Mutating a minibinder against a DUF86 protein

The target is a DUF86 domain-containing protein from Cruoricaptor ignavus: MKPEDEARLQHILDSADKILEIYSEVDFRKFSEDWRSQDLMIRHFEIIGEAAKHLSEELRNEYDDVEWRAVMGMRNLLIHQYFEVDVATVWNTVSWDLKPFKQKIEGILAKENKA

The starting binder has 86 residues: MSLREGLTPEEREELRKAAEIVLEKLRGGKGGGFISMLRPKFDLLEDVLEVFREFAEEAREDGDEEMVEAYERVVRKAEEIARRRQ

Co-folded model of the target and the binder:
């Protein structure tokens, strides 16, 4: 695995951990009333998508069970103010999609470090 | 009407339907909710044209023909609306 790809995967994990930290510190009611927490989560989703975009094609093709297209497309849509974010769906995405996605990224790092 | 005039409710709905195809293809059928947090909010025809042309060009550079087609559907709808306004 290229050093650049390893660094990008670690950036993804760091941002996923920031989102999970916010998720653990508040409940949905508090989150829905707090634009700062909302913006912080969204910012880290953007970082995840940007890091995924800069991974090598070789890595993304090898691990094609990961939602790379969705995550990269999410970042493109988030940085343009012509898509709005559904706060309740952001909250649910953490448990339903981000946690499984994080586990896949951890699995990549574990596999590549053993190879 | 100019491209800078706001979209009508009917025009927004036409564009929303085209954009749903973009969202479906980005999800890739894997049930990812990452895209589900996003809803189209189109205000100005000029902005839709600018942004989706940029997305199509980026997808073309990446060789992602499926996403090129999806983004271009939105562009074509916006161009149709622009022609009706003339």
């Amino acid at each position: 695995m290229k050093p650049e790809d390893e660094a990008r995967l670690q950036h993804i994990l760091d941002s996923a951990d920031k989102i999970l930290e916010i998720y653990s510190e508040v409940d949905f009611r508090k989150f829905s009333e707090d634009w700062r927490s909302q913006d912080l989560m969204i910012r880290h989703f953007e970082i995840i998508g940007e890091a995924a975009k800069h991974l090598s094609e070789e890595l993304r093709n090898e691990y094609d069970d990961v939602e790379w297209r969705a995550v990269m497309g999410m970042r493109n849509l988030l940085i343009h103010q012509y898509f709005e974010v559904d706060v309740a769906t952001v909250w649910n995405t953490v448990s339903w999609d981000l946690k499984p996605f994080k586990q896949k990224i951890e699995g990549i790092l574990a596999k590549e470090n053993k190879a | 009407m100019s491209l800078r005039e706001g979209l009508t409710p009917e025009e927004r709905e036409e564009l929303r339907k085209a954009a749903e195809i973009v969202l479906e293809k980005l999800r890739g059928g894997k049930g990812g909710g990452f895209i589900s947090m996003l809803r189209p909010k189109f205000d100005l025809l000029e902005d839709v044209l600018e942004v989706f042309r940029e997305f199509a060009e980026e997808a073309r550079e990446d060789g992602d023909e499926e996403m090129v087609e999806a983004y271009e559907r939105v562009v074509r709808k916006a161009e149709e609306i622009a022609r009706r306004r003339q």

The target's site combines a largely hydrophobic helical surface, including F45, M74, L77 and L78, with a short strand from F83 to V85. Charged K53, R69 and D86 also line it. All structures and binding effects here are model predictions, not experimental findings.

Each candidate adds mutations to the current lead, initially the starting binder, and is compared with it. Mutations always refer to the binder.

How does E54K+E58D affect the thermodynamic favourability of binding?

Prediction: It is essentially unaffected, and the lead stays. In helix 3, E54 only grazes target H80, while E58 forms a salt bridge with target K53 and a hydrogen bond with N76. Neither K54 nor the shorter D58 keeps a lasting contact, so these exposed polar links seem dispensable.

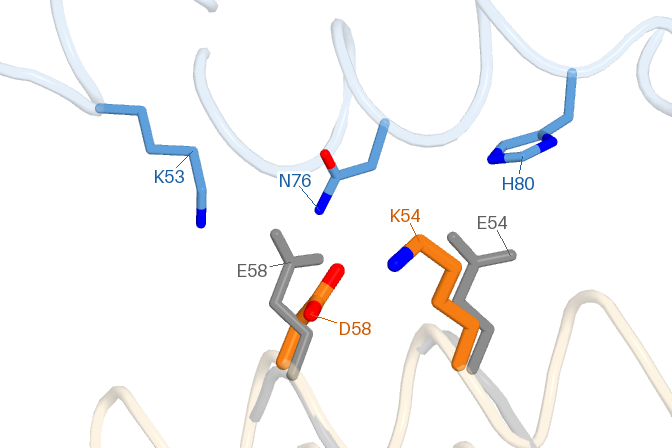
E54K+E58D with target K53, N76 and H80; close-ups show old side chains in gray, new ones in orange and target residues in blue. Only one of the repeated predictions is pictured each time, with dashes for its possible hydrogen bonds; the discussion ignores those that don't recur across predictions.

Does K41L+V51I bind less or more avidly than the current lead?

Prediction: Less avidly, so it is dropped. Loop residue K41 lies against target E84 and makes a backbone hydrogen bond with Y82; L41 loses both and merely brushes L77. In helix 3, I51 keeps valine's contact with target Y82 but not H80. Disturbed backbone pairing may contribute.

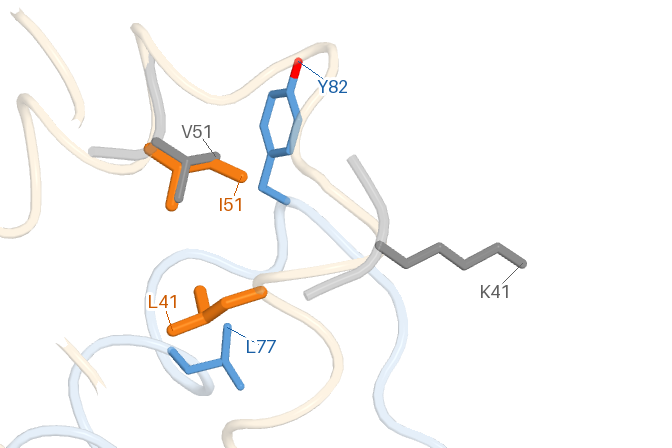
K41L+V51I with target L77 and Y82, the old binder overlaid on the new pose.

How does K25L+L38V compare with the current lead in affinity?

Prediction: It falls short and is set aside. L38, on the binder's strand, nestles among target M74, L77, L78 and F83. Shorter valine reaches only L77 and L78, probably underfilling this hydrophobic patch. In helix 1, position 25 also loses a backbone hydrogen bond to target R69.

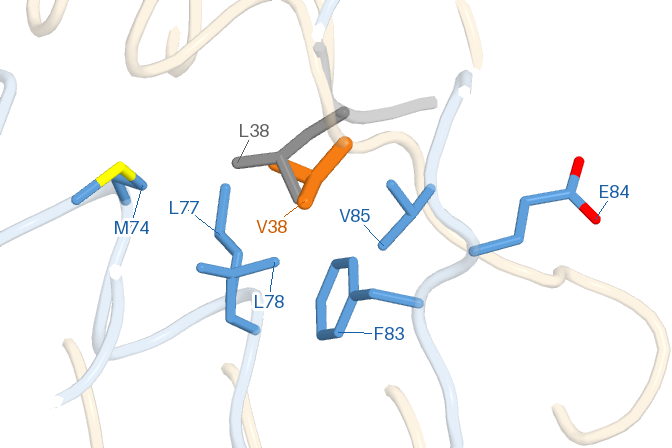
L38V with target M74, L77, L78, F83, E84 and V85.

Would M37Q+F55H hurt the binder's grip?

Prediction: Yes, it would weaken binding, so the lead stands. M37 in helix 2 touches target F45, M74, T89, V90 and T93. Glutamine loses F45, M74 and T93, though its backbone still bonds to D86. In helix 3, H55 loses phenylalanine's contact with target L77. Both mutations bring polar groups to greasy surfaces, a plausible cost.

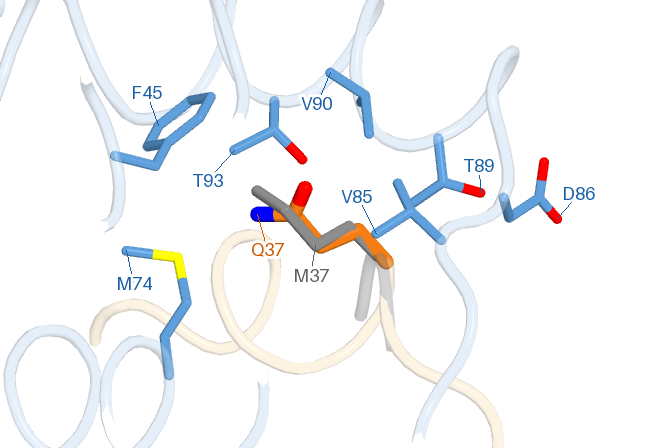
M37Q with target F45, M74, V85, D86, T89, V90 and T93.

What is the net effect of L26I+D64A on binding?

Prediction: A large loss, and the pair is discarded. In the lead, L26 of helix 1 rests on target R69, G73 and L77, and loop residue D64 forms a salt bridge with target R69. Isoleucine branches nearer the backbone and alanine has no charge, but the candidate cannot be placed reliably, so its contacts are unknown.

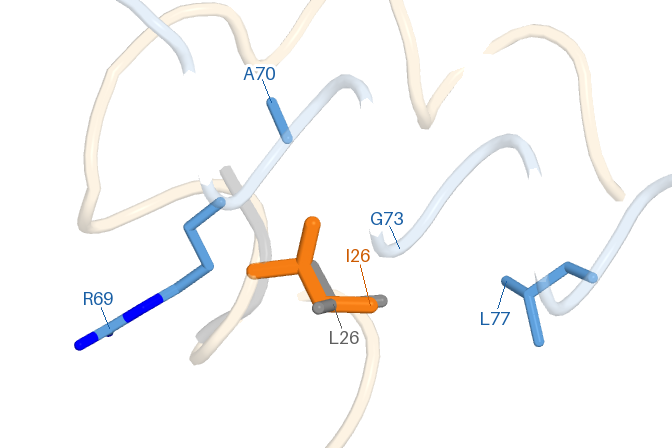
L26I with target R69, A70, G73 and L77.

What does R39W+P40V do to the favourability of binding?

Prediction: It goes down, and the lead is retained. On the strand, W39 keeps the backbone bond to target E84 but trades arginine's salt bridge with D86 for a hydrogen bond. V40, like proline, touches target F83. Nearby, binder L38 loses target F83 and binder K41 loses its backbone bond to target Y82, suggesting a less well seated strand.

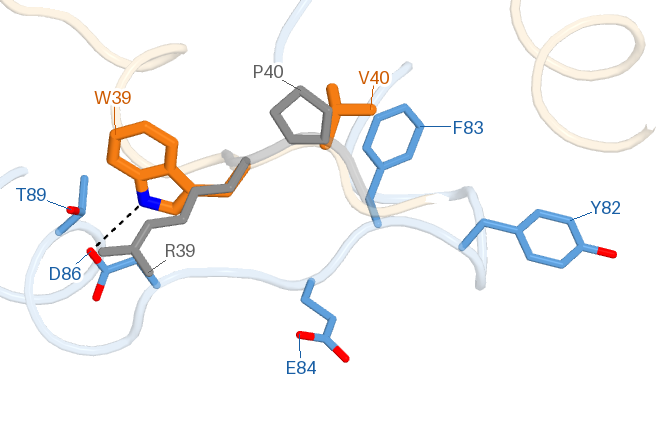
R39W+P40V with target Y82, F83, E84, D86 and T89.

Is L38F+E58L a less or more avid binder than the current lead?

Prediction: Far less avid, and it goes no further. No dependable bound structure emerges. Phenylalanine may fit poorly in leucine's place beside target M74 and L78, and L58 cannot make glutamate's polar links to target K53 and N76. Their separate effects are unknown.

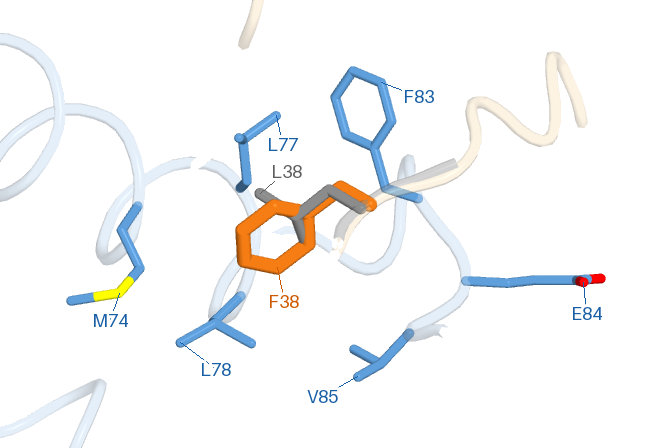
L38F with target M74, L77, L78, F83, E84 and V85.

Where does the affinity of L26H+D47N stand against the current lead?

Prediction: It falls short, leaving the lead unchanged. H26 retains only target G73, giving up R69 and L77. In helix 3, N47 preserves aspartate's packing and hydrogen bond with target Y82. The contacts therefore point toward position 26, where a polar ring may substitute poorly for leucine.

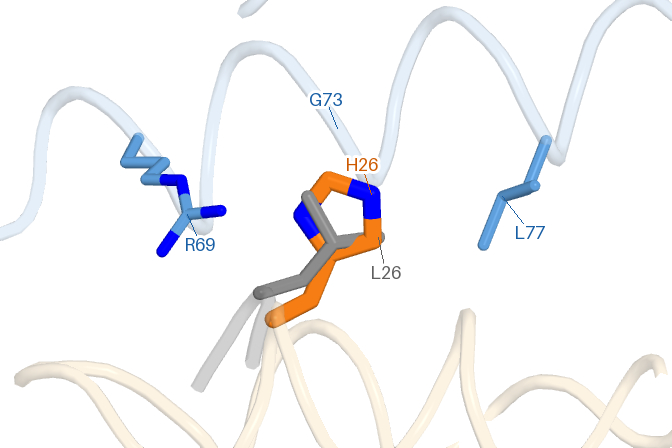
L26H with target R69, G73 and L77.

Would G32S+S36D loosen the binder's hold?

Prediction: No, it would improve it, and this becomes the current lead. Loop residue S32 skims target E67 and A70 as well as D97, which glycine already grazed. In helix 2, D36 brushes target T89 as serine did. Binder K25 and K30 actually lose hydrogen bonds to the target, so contacts do not explain the gain. The mutations might steady helix 2.

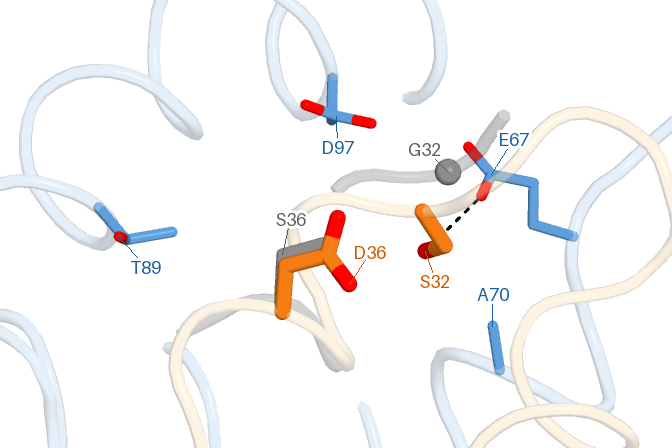
G32S+S36D with target E67, A70, T89 and D97.

What net change in binding comes with L23S+L38V?

Prediction: A net loss, so neither is kept. In helix 1, serine gives up leucine's faint contacts with target L77 and F83. V38 retains target F83 this time but again misses M74, supporting the idea that valine is too short here.

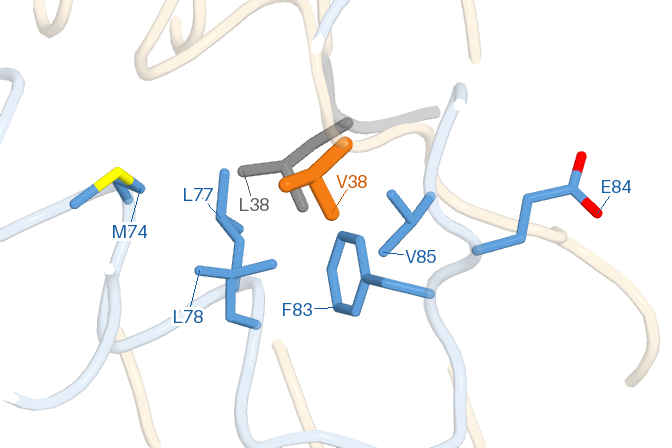
L38V with target M74, L77, L78, F83, E84 and V85.

How does the favourability of binding respond to R39K+F55M?

Prediction: It is about the same, and the lead stays. K39 loses the salt bridge with target D86 but keeps the backbone bond to E84. M55 loses target N76 while holding H80 and L77. Unlike histidine, methionine preserves the L77 contact, so hydrophobicity may matter more here than a ring.

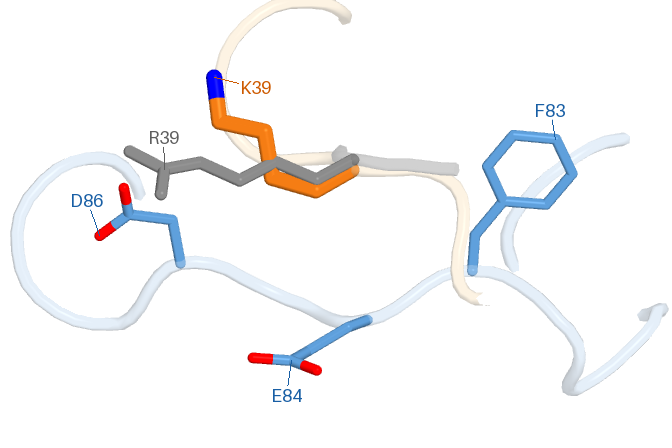
R39K with target F83, E84 and D86.

Does F42W+E66Q bind less or more avidly than the current lead?

Prediction: About equally avidly, so it is not adopted. Loop residue W42 keeps target F83 and adds packing against Y82 and a hydrogen bond to its backbone. In helix 4, Q66 reduces a salt bridge with target R69 to a hydrogen bond. The effects may cancel, or both may be small.

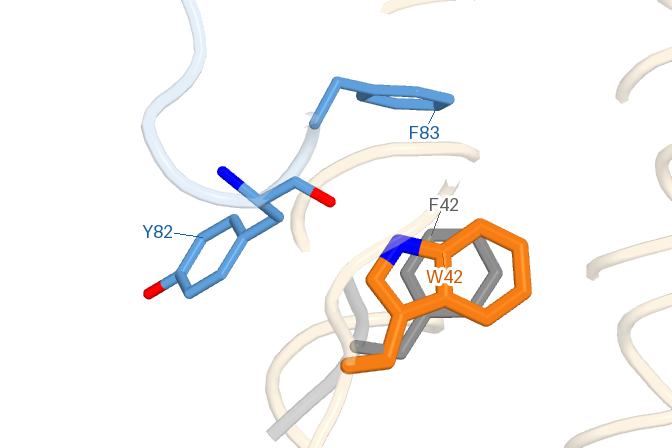
F42W with target Y82 and F83.

How does L26Y+M37K measure up to the current lead in affinity?

Prediction: It falls far short and is dropped. Its position on the target is too uncertain to read contacts from. Tyrosine adds bulk where leucine meets target R69 and G73, and lysine puts a charge where methionine meets target F45, M74 and V90. Either could be costly.

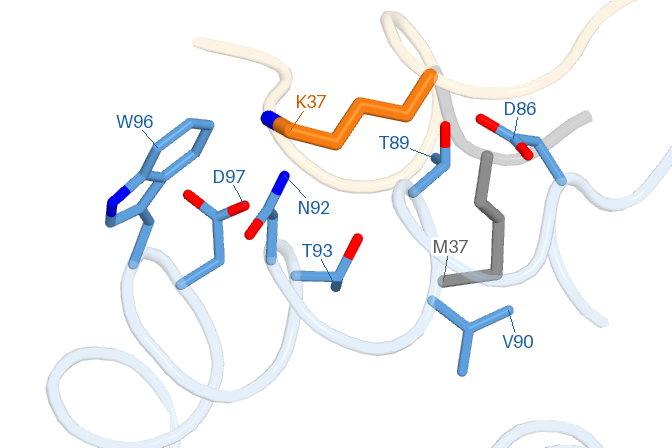
M37K with target D86, T89, V90, N92, T93, W96 and D97.

Would I35V+L38F hurt the binder's grip?

Prediction: Yes, it would weaken binding, and the lead stands. In helix 2, V35 keeps target A70 but loses M74. F38 keeps leucine's partners and adds target V85. However, binder M37 loses target F45 and M74, and binder G33 loses its backbone bond to target T93. The larger ring may be displacing helix 2, though the shortened residue 35 could also contribute.

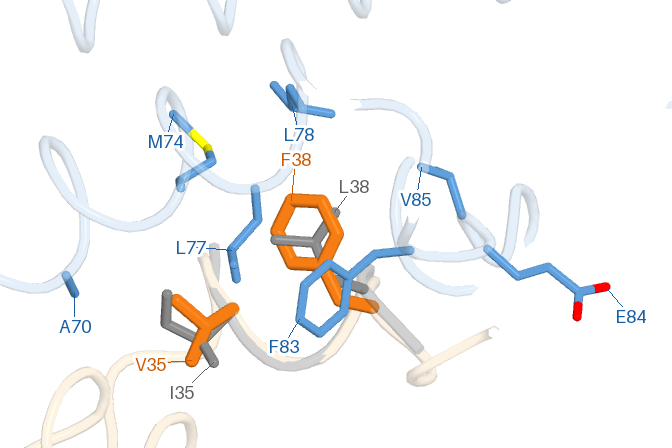
I35V+L38F with target A70, M74, L77, L78, F83, E84 and V85.

What is the net effect of R39K+D47Q on binding?

Prediction: A net gain, making this the current lead. K39 again keeps its backbone bond to target E84 without the D86 salt bridge, and Q47 rests on target Y82 as aspartate did. Binder F42 gains target Y82, while binder F55 gains target F83 and binder F52 loses it. This aromatic repacking may help, but neither mutation is tested alone.

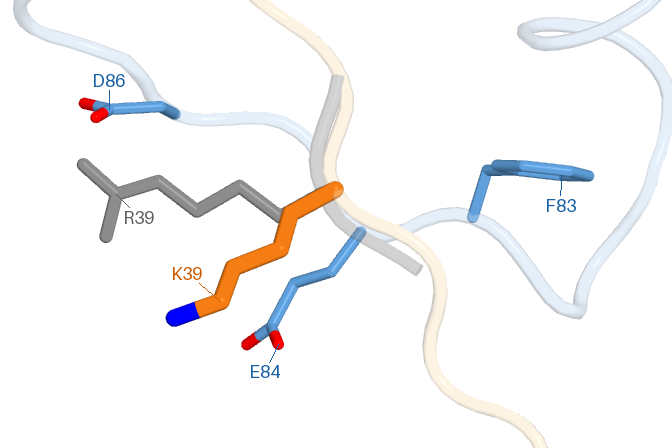
R39K with target F83, E84 and D86.

How does A19I+K25L affect the favourability of binding?

Prediction: It goes up, and this becomes the current lead. Both positions lie in helix 1. Residue 19 has no persistent target contact before or after, while residue 25 goes from grazing target R69 to bonding with it through the backbone. That bond needs no particular side chain, so the benefit may be indirect, perhaps through helix packing. K25L also appeared in a weaker candidate with L38V and cannot take sole credit.

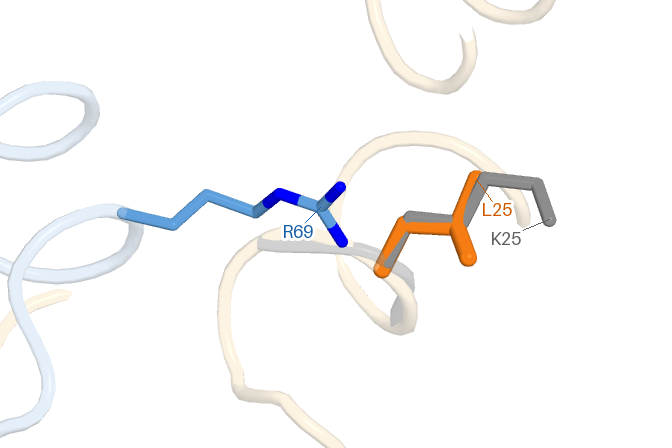
K25L with target R69.

The best design overall carries A19I+K25L+G32S+S36D+R39K+D47Q. It has a confidently modelled interface and is predicted to bind far better than the starting binder: MSLREGLTPEEREELRKAIEIVLELLRGGKGSGFIDMLKPKFDLLEQVLEVFREFAEEAREDGDEEMVEAYERVVRKAEEIARRRQ

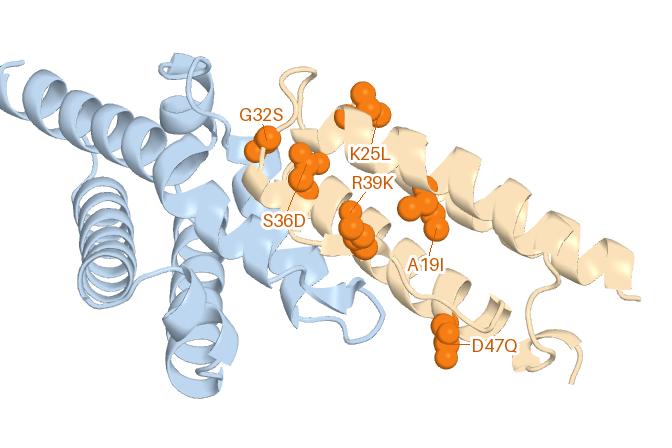
The whole final complex, with the target pale blue, the binder pale orange and side chains that differ from the start as orange spheres.

For this target, the predictions favor a hydrophobic centre made of binder F34, I35, M37 and L38, gathered around target M74. F34 is never mutated, but its extensive contacts, including target F45, L98 and F101, suggest keeping a large aromatic. Position 37 suits a long nonpolar side chain, and positions 26 and 38 suit leucine.

Beside this centre, the predictions favor backbone pairing from binder positions 37, 39 and 41 to target D86, E84 and Y82. Binder 42 accommodates either aromatic tried, and 55 suits a hydrophobe that reaches target L77. The salt bridges from binder 39 and 58 appear optional, while the best design retains acidic D64 and E66 facing target R69.

Since mutations come in pairs, the cautions are inferences: avoid polar or charged residues at binder 37, smaller or bulkier ones at 38, replacements for L26, and changes that unseat the strand.